# Designing an antibody Fv against UPF0235 protein DCR71_04990

The target, UPF0235 protein DCR71_04990 from Dehalococcoidia (residues named without a prefix): MPLDLQNTDESHAKIAVQITPSASKNEVIGMQNDVLRIKISAPPVKGKANKELIDYLSHLLGISKDRLDIIKGHTSKNKLISIEGLSKISVLEKILSDTTR

The starting Fv (heavy chain H: and light chain L:, each numbered sequentially): VH: QVQLVQSGAEVKKPGSSVKVSCKASGGNFRKFAFSWVRQAPGQGLEWMGGIQLLLGMTNYAQKFQGRVTITADESTSTAYMELSSLRSEDTAVYYCARGQFVGDDISGRVSAKTDIWGQGTTVTVSS VL: QSALTQPASVSASPGQSITISCTGTSSEIGNNDRISWYQQHPGKAPKLLIFDVSKRPSGVSHRFSGSKSGNTASLTISGLQAEDEADYYCASRPSLVTSVFGTGTKVTVL

Modelled complex:
């Protein structure tokens, strides 16, 4: 799939993720078959992993948590995340970026 | 102190293959984008293809599709370019180049720059 | 596919300013701010002068500046010096793993 747009239109990105809970740290592992693989440092109990995932994505993308929503897979390692106000390409670029500050 | 060090010059016969290596020092190898660019004698720079390891993305210029394979080995921080079915017109200097993505906390935009180049690898194809 | 279009050569006397154009499509240039300029002396690898249309990496002289209007990007070299005699290439990165180079411009200092 070509990722050839740099300009962001305001939109809702939908990103498939696969989490590995109970990891030693939060970490983006990579993308395979259009699924973003993420290690999450919280256990997969009582919504703790979901909360940590949203906290991590909020920090990584530099956006408030209320712009992030798990729309599918609340009890599954395979989740669909909605991200308000970013395109899918913008999300991937932010994941790749190093901050100069 | 970041460097890209490429493998040495190669002399090849038509119809054979060449695999050029590009070892990166420093940094966050999986987050970089690596490009392969060649330059035939007296000619301009020609993009061949690129790889971004973290996202698992690879793309090739249409001219080289089917003949070029670009890979990377994270454990050795080395990118590779293999060109098959060599012809005399493939005689060129082959460069690897590293692209970096940098965020701006104020604007929220992501810059992309290709600031580090390997020294080049001369491949000569002659019978 | 198609290289970005640059003039084949530009020349000027020391101290003058020159501008090198780089023209492509809207996806390559007009709607894409990932435009870079490279300097290449004979036998050397290219050196990055400008990225993101107009940004200079550290260590690059302020005599080099970049701009864009429509589908044309421009590199300006002010206060031309003998060491500026080289080949210059623009490049566009329209996607994360796709780049395209310009045809190259030989700059001659008279």

Every structure and outcome here is a computed prediction, untested by experiment.

## The heavy-chain loops

What happens with H:Asp104Leu, in CDR-H3? The design is about level with the start, and the substitution is not kept. The aspartate has no steady contact, whereas leucine rests against Lys94 of the target's helix in a shifted pose. An extra contact need not bring a gain.

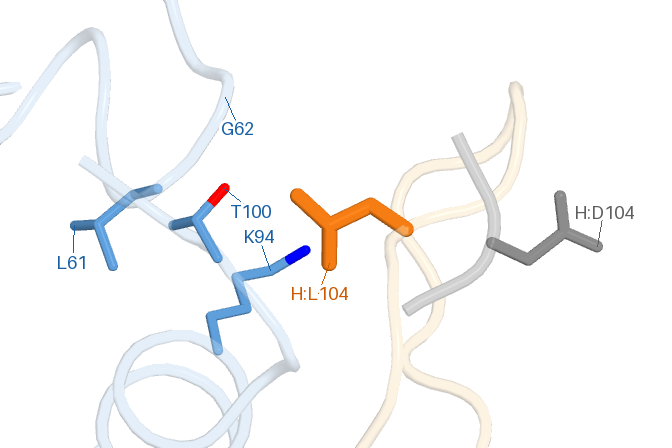
H:Asp104Leu near Lys94 and Thr100, with the old side chain gray, the new one orange and target residues blue. These views use one predicted model apiece and draw its polar contacts as dashes; the text counts only contacts that most of the models share.

How do H:Lys31Met, H:Phe101Asn and L:Asn31Asp fare together? By the score, this design is inferior. Originally, H:Lys31 grazes the helix's end, H:Phe101 lies against the target's Leu96, and L:Asn31 makes a backbone hydrogen bond with Asn7. The variant has no reliable pose. Polar asparagine may be a poor partner for leucine, but any of the three substitutions could be responsible.

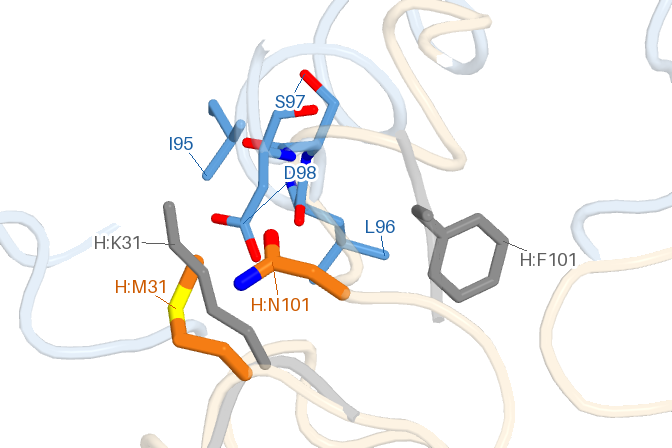
H:Lys31Met and H:Phe101Asn near Ile95, Leu96 and Asp98, with the variant laid onto the earlier pose.

What about H:Leu54Val alone, in CDR-H2? It is inferior to the start. The leucine touches both Gly30 in a target strand and Leu96 in the helix, while its backbone hydrogen-bonds to that of Met31. With valine, the Fv cannot be placed confidently. The shorter side chain probably fails to span strand and helix.

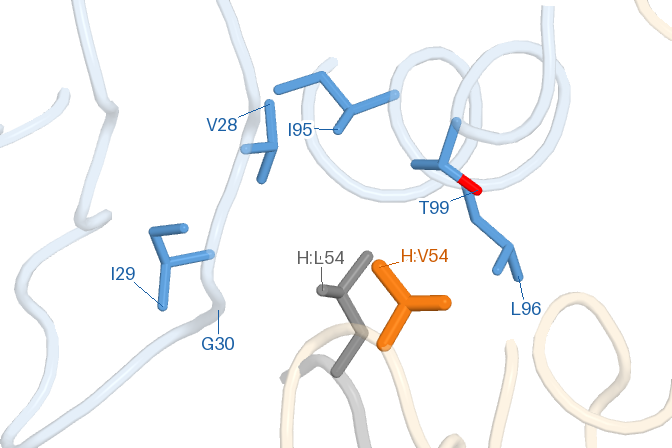
H:Leu54Val among Val28, Ile29, Gly30 and Leu96.

Where do H:Leu55Asp, H:Asp104Glu and H:Val110Leu lead? They give an inferior design. In the start, H:Leu55 covers Leu92 and Leu96, H:Val110 sits against Glu93, Lys94 and Ser97, and H:Asp104 has no lasting partner. No dependable pose emerges afterwards. A charge against two leucines is a plausible cause, though it is not tested alone.

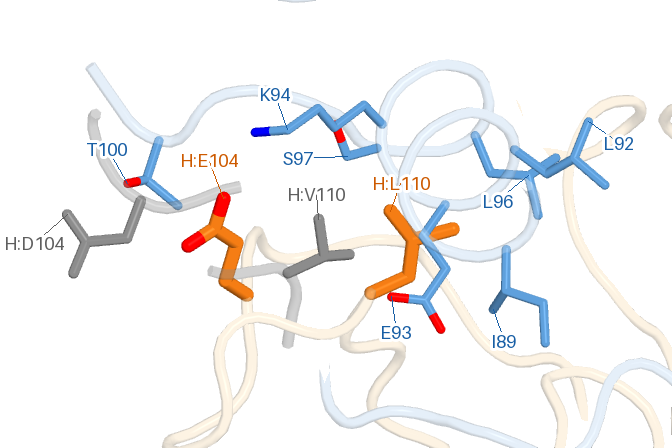
H:Val110Leu and H:Asp104Glu near Glu93, Lys94 and Ser97, with the variant laid onto the earlier pose.

And a charge reversal in CDR-H1, H:Arg30Glu? The score marks it as inferior. Arginine donates a hydrogen bond to the backbone of Ile29, while the glutamate variant has no trustworthy pose. A carboxylate may be unwelcome near the strand's backbone oxygens.

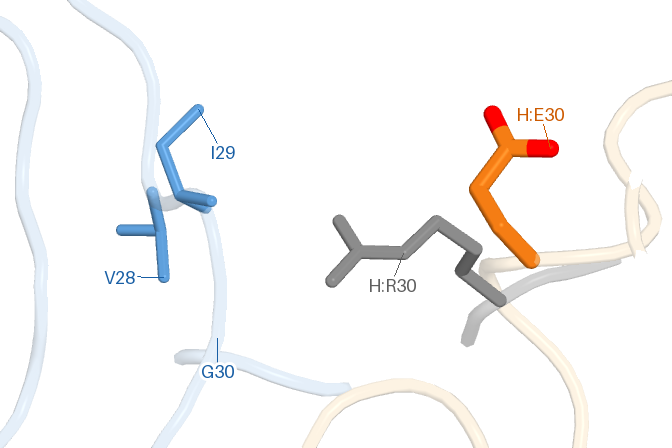
H:Arg30Glu beside Val28, Ile29 and Gly30, with the variant laid onto the earlier pose.

## CDR-H3 and its neighbours

What comes of H:Phe101Tyr, H:Gly103Lys, H:Ile106Ser and L:Pro94Leu? This design is far superior by the score and becomes the best design so far, carrying all four forward. Where phenylalanine meets only Leu96, tyrosine also reaches Glu93 and Ser97, and its hydroxyl-tipped ring plausibly suits that mixed surface. The other three new residues make little or no contact.

The pose also shifts: H:Lys31 settles on Leu96, L:Arg93 forms a salt bridge with Glu93, and L:Leu96 reaches the target's Leu92. The gain cannot be assigned to one substitution.

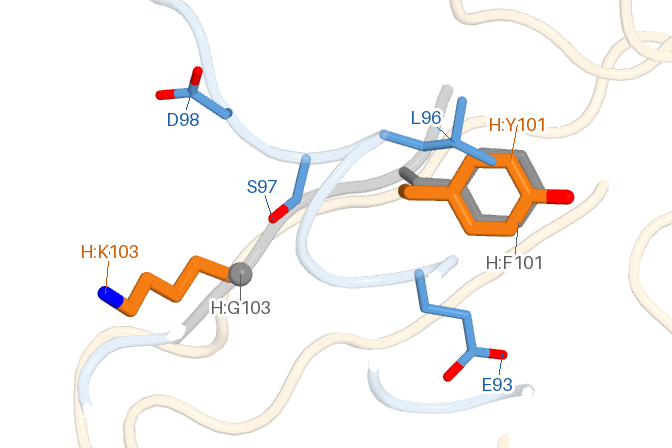
H:Phe101Tyr and H:Gly103Lys near Glu93, Leu96 and Ser97.

How does that design respond to H:Arg30Ser, H:Val110Ile, H:Ala112Ser and L:Asp33Glu? The result is inferior. H:Ser30 drops the bond to Ile29, H:Ile110 keeps valine's partners, and H:Ser112 and L:Glu33 have no steady contact. In the altered pose, H:Lys31 loses both Leu96 and a hydrogen bond to the backbone of Asp98, so a loosened CDR-H1 may be the cost.

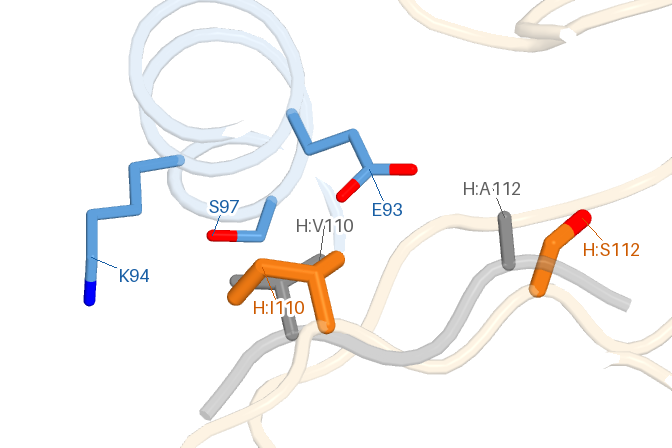
H:Val110Ile and H:Ala112Ser near Glu93, Lys94 and Ser97.

What if CDR-H3 takes H:Tyr101Met, H:Val102Tyr and H:Val110Gln? The design is far inferior by the score. Methionine keeps tyrosine's partners, H:Tyr102 only brushes Ser97 as valine does, and glutamine turns a contact with Ser97 into a hydrogen bond. The pose moves and L:Leu96 leaves Leu92, but these modest differences hardly explain so large a drop.

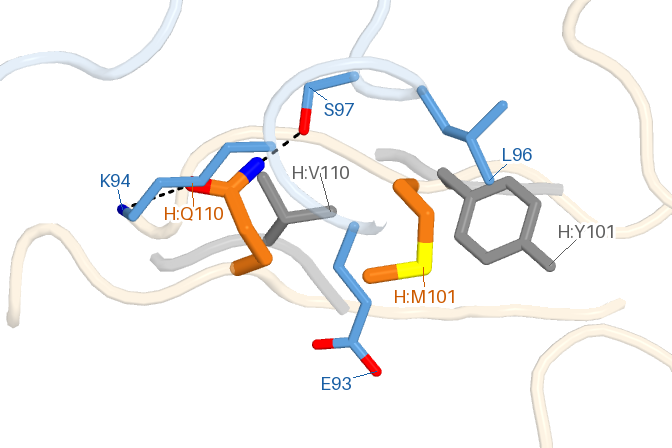
H:Tyr101Met and H:Val110Gln beside Glu93, Lys94, Leu96 and Ser97.

What follows from H:Lys31Asn, H:Val110Trp and L:Arg34Tyr? They leave the design far inferior to the best design so far. All three original residues engage the helix or its end, with L:Arg34 lying against Ile89 and forming a salt bridge with Glu93. The variant's placement is uncertain. Tyrosine cannot supply that charge and tryptophan may crowd the helix, but these effects cannot be separated.

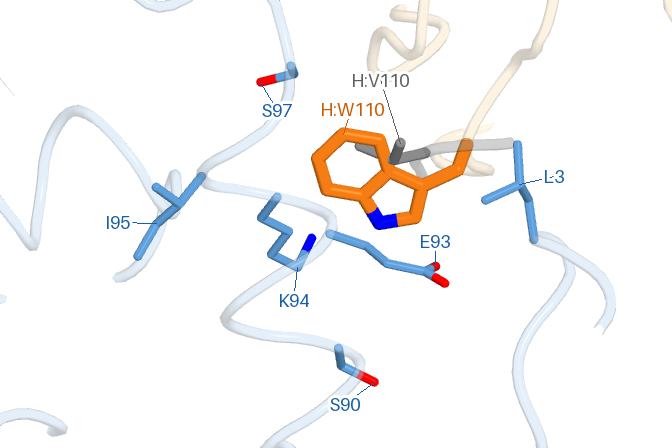
H:Val110Trp near Glu93, Lys94 and Ser97.

What does H:Tyr101Glu do by itself? It makes the design far inferior. Glutamate holds none of tyrosine's contacts with Glu93, Leu96 and Ser97, probably because it lacks a broad nonpolar face and repels Glu93. The Fv shifts, and H:Arg30 and H:Lys31 lose their hydrogen bonds. New interactions, including a salt bridge from H:Lys113 to Glu93, do not compensate.

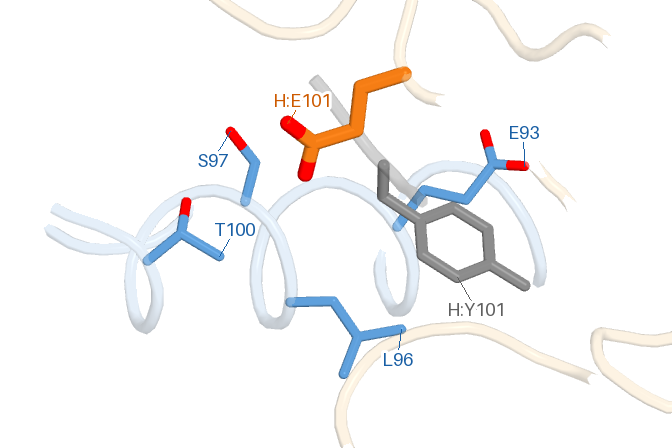
H:Tyr101Glu near Glu93, Leu96 and Ser97.

How about H:Gln52Glu, H:Gly108Gln and L:Arg34Lys? The score is about unchanged, and none is carried forward. H:Glu52 still touches Leu96, H:Gln108 makes a backbone hydrogen bond with Lys94, and L:Lys34 gives up Ile89 but preserves the salt bridge to Glu93. As the pose adjusts, H:Lys31 leaves Leu96 and L:Arg93 loses its salt bridge. In this combination, lysine seems an adequate partner for Glu93.

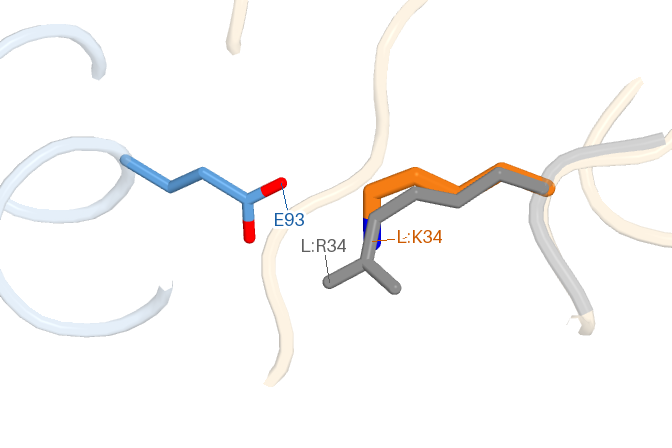
L:Arg34Lys beside Glu93, with the old binder laid onto the new pose.

## CDR-H1, CDR-H2 and CDR-L3

What is the effect of H:Arg30Met? This design roughly ties with the best design so far, which stays in place. The pose shifts, and methionine forms no steady contact to replace the hydrogen bond to Ile29. That bond therefore looks dispensable here, suggesting that glutamate's earlier penalty comes from its charge.

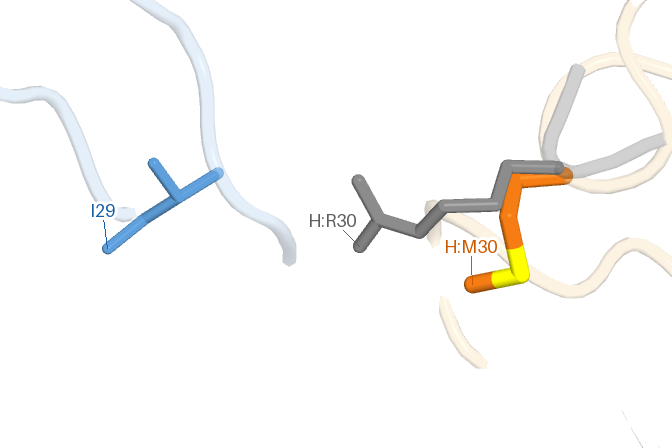
H:Arg30Met beside Ile29.

What do H:Leu54Phe, H:Asp105Glu and H:Ala112Ser bring? The design is superior by the score, and all three are kept. H:Leu54 by now rests only on Leu96, whereas phenylalanine also covers Val28, Ile29 and Gly30. H:Glu105 has no steady partner, H:Ser112 merely skims Glu93, and H:Arg30 loses its bond to Ile29. A ring filling the space between strand and helix is the likeliest explanation and fits the valine result, although this substitution is not isolated.

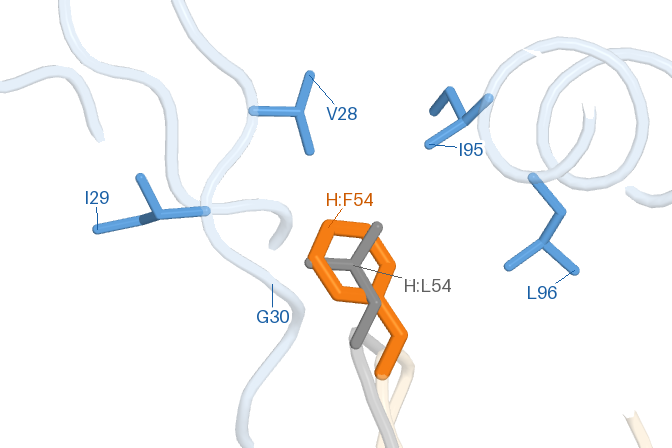
H:Leu54Phe among Val28, Ile29, Gly30, Ile95 and Leu96.

Where do H:Arg30Tyr, H:Tyr101Trp, L:Arg93Lys and L:Leu96Tyr leave the design? It ends up far inferior by the score. H:Tyr30 lies against the target's Arg101, removing a close pairing of like charges, and H:Trp101 keeps tyrosine's partners. L:Lys93 exchanges the Glu93 salt bridge for contact with Leu5. L:Tyr96 retains the target's Leu96 and hydrogen-bonds to Glu93, but trades Ile89 and Leu92 for Leu3 and Leu5. CDR-H2 gains Ile95 while losing several other contacts. Together, the larger rings may disturb the fit along the helix.

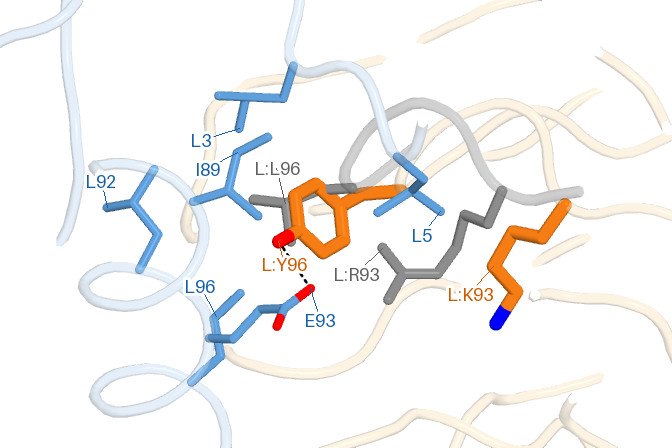
L:Leu96Tyr and L:Arg93Lys near Leu3, Leu5, Leu92, Glu93 and Leu96.

What happens with H:Lys31Ala, H:Gln52Tyr and L:Asn31Val? By the score, the outcome is far inferior. Alanine gives up lysine's hold on Leu96 and Asp98, H:Tyr52 stays on Leu96, and L:Val31 only grazes Leu5. H:Arg30 recovers its bond to Ile29 and the heavy chain picks up Thr99 and Thr100, but H:Leu55 loses Leu92 and Met31, and H:Met57 also leaves Met31. Contacts with the target's tail appear to be a poor exchange for this hydrophobic packing.

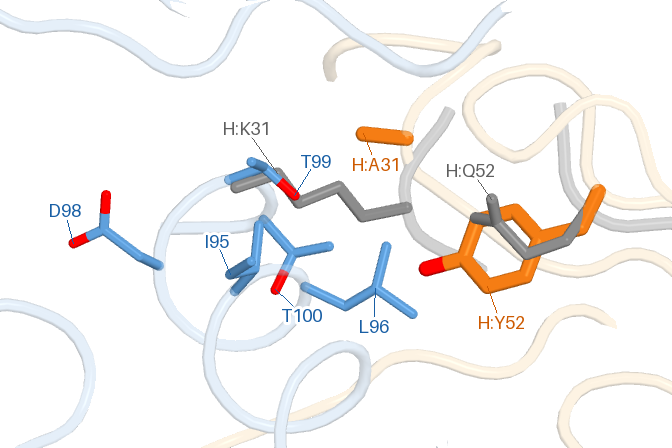
H:Lys31Ala and H:Gln52Tyr near Leu96, Asp98, Thr99 and Thr100.

And L:Leu96Ile alone, in CDR-L3? It is superior by the score and is kept. Isoleucine retains the target's Leu92 and Leu96 while exchanging Ile89 for Glu93. Elsewhere, H:Arg30 regains its bond to Ile29 and H:Phe54 reaches Ile95. The two side chains are equal in size, so the branching of isoleucine presumably seats the helix better.

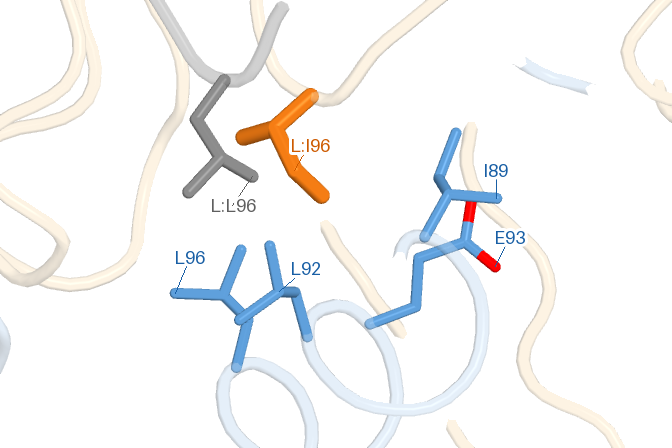
L:Leu96Ile beside Ile89, Leu92, Glu93 and Leu96.

## The whole interface

That design is the best overall, far superior to the start by the score and with a confidently predicted interface. It carries H:Leu54Phe, H:Phe101Tyr, H:Gly103Lys, H:Asp105Glu, H:Ile106Ser, H:Ala112Ser, L:Pro94Leu and L:Leu96Ile.

Its sequence is: VH: QVQLVQSGAEVKKPGSSVKVSCKASGGNFRKFAFSWVRQAPGQGLEWMGGIQLFLGMTNYAQKFQGRVTITADESTSTAYMELSSLRSEDTAVYYCARGQYVKDESSGRVSSKTDIWGQGTTVTVSS VL: QSALTQPASVSASPGQSITISCTGTSSEIGNNDRISWYQQHPGKAPKLLIFDVSKRPSGVSHRFSGSKSGNTASLTISGLQAEDEADYYCASRLSIVTSVFGTGTKVTVL

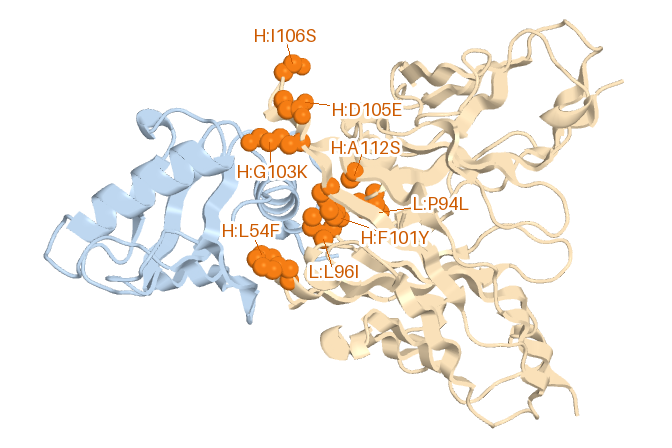
The final complex, with the target pale blue, the binder pale orange and side chains that differ from the start as orange spheres.

So what does this target want? The predictions favor a binder that surrounds the target's Leu92 and Leu96 with nonpolar surface while reaching the strand from Val28 to Met31. That means a large hydrophobic side chain such as H:Phe54 between strand and helix, aliphatic ones at H:Leu55 and L:Ile96, and H:Tyr101 across Glu93, Leu96 and Ser97.

Around this core, the favored designs offer Glu93 a positive charge, through L:Arg34 and L:Arg93 in the best one. They also keep H:Lys31 at the helix's end and compact H:Val110 along its side, though neither position is tested alone.

The clearest things to avoid are glutamate at H:30 or H:101 and shortening H:54 to valine. Combinations that put aspartate at H:55 or bulky rings at H:110 or L:96 are also disfavored, with less certainty about the cause.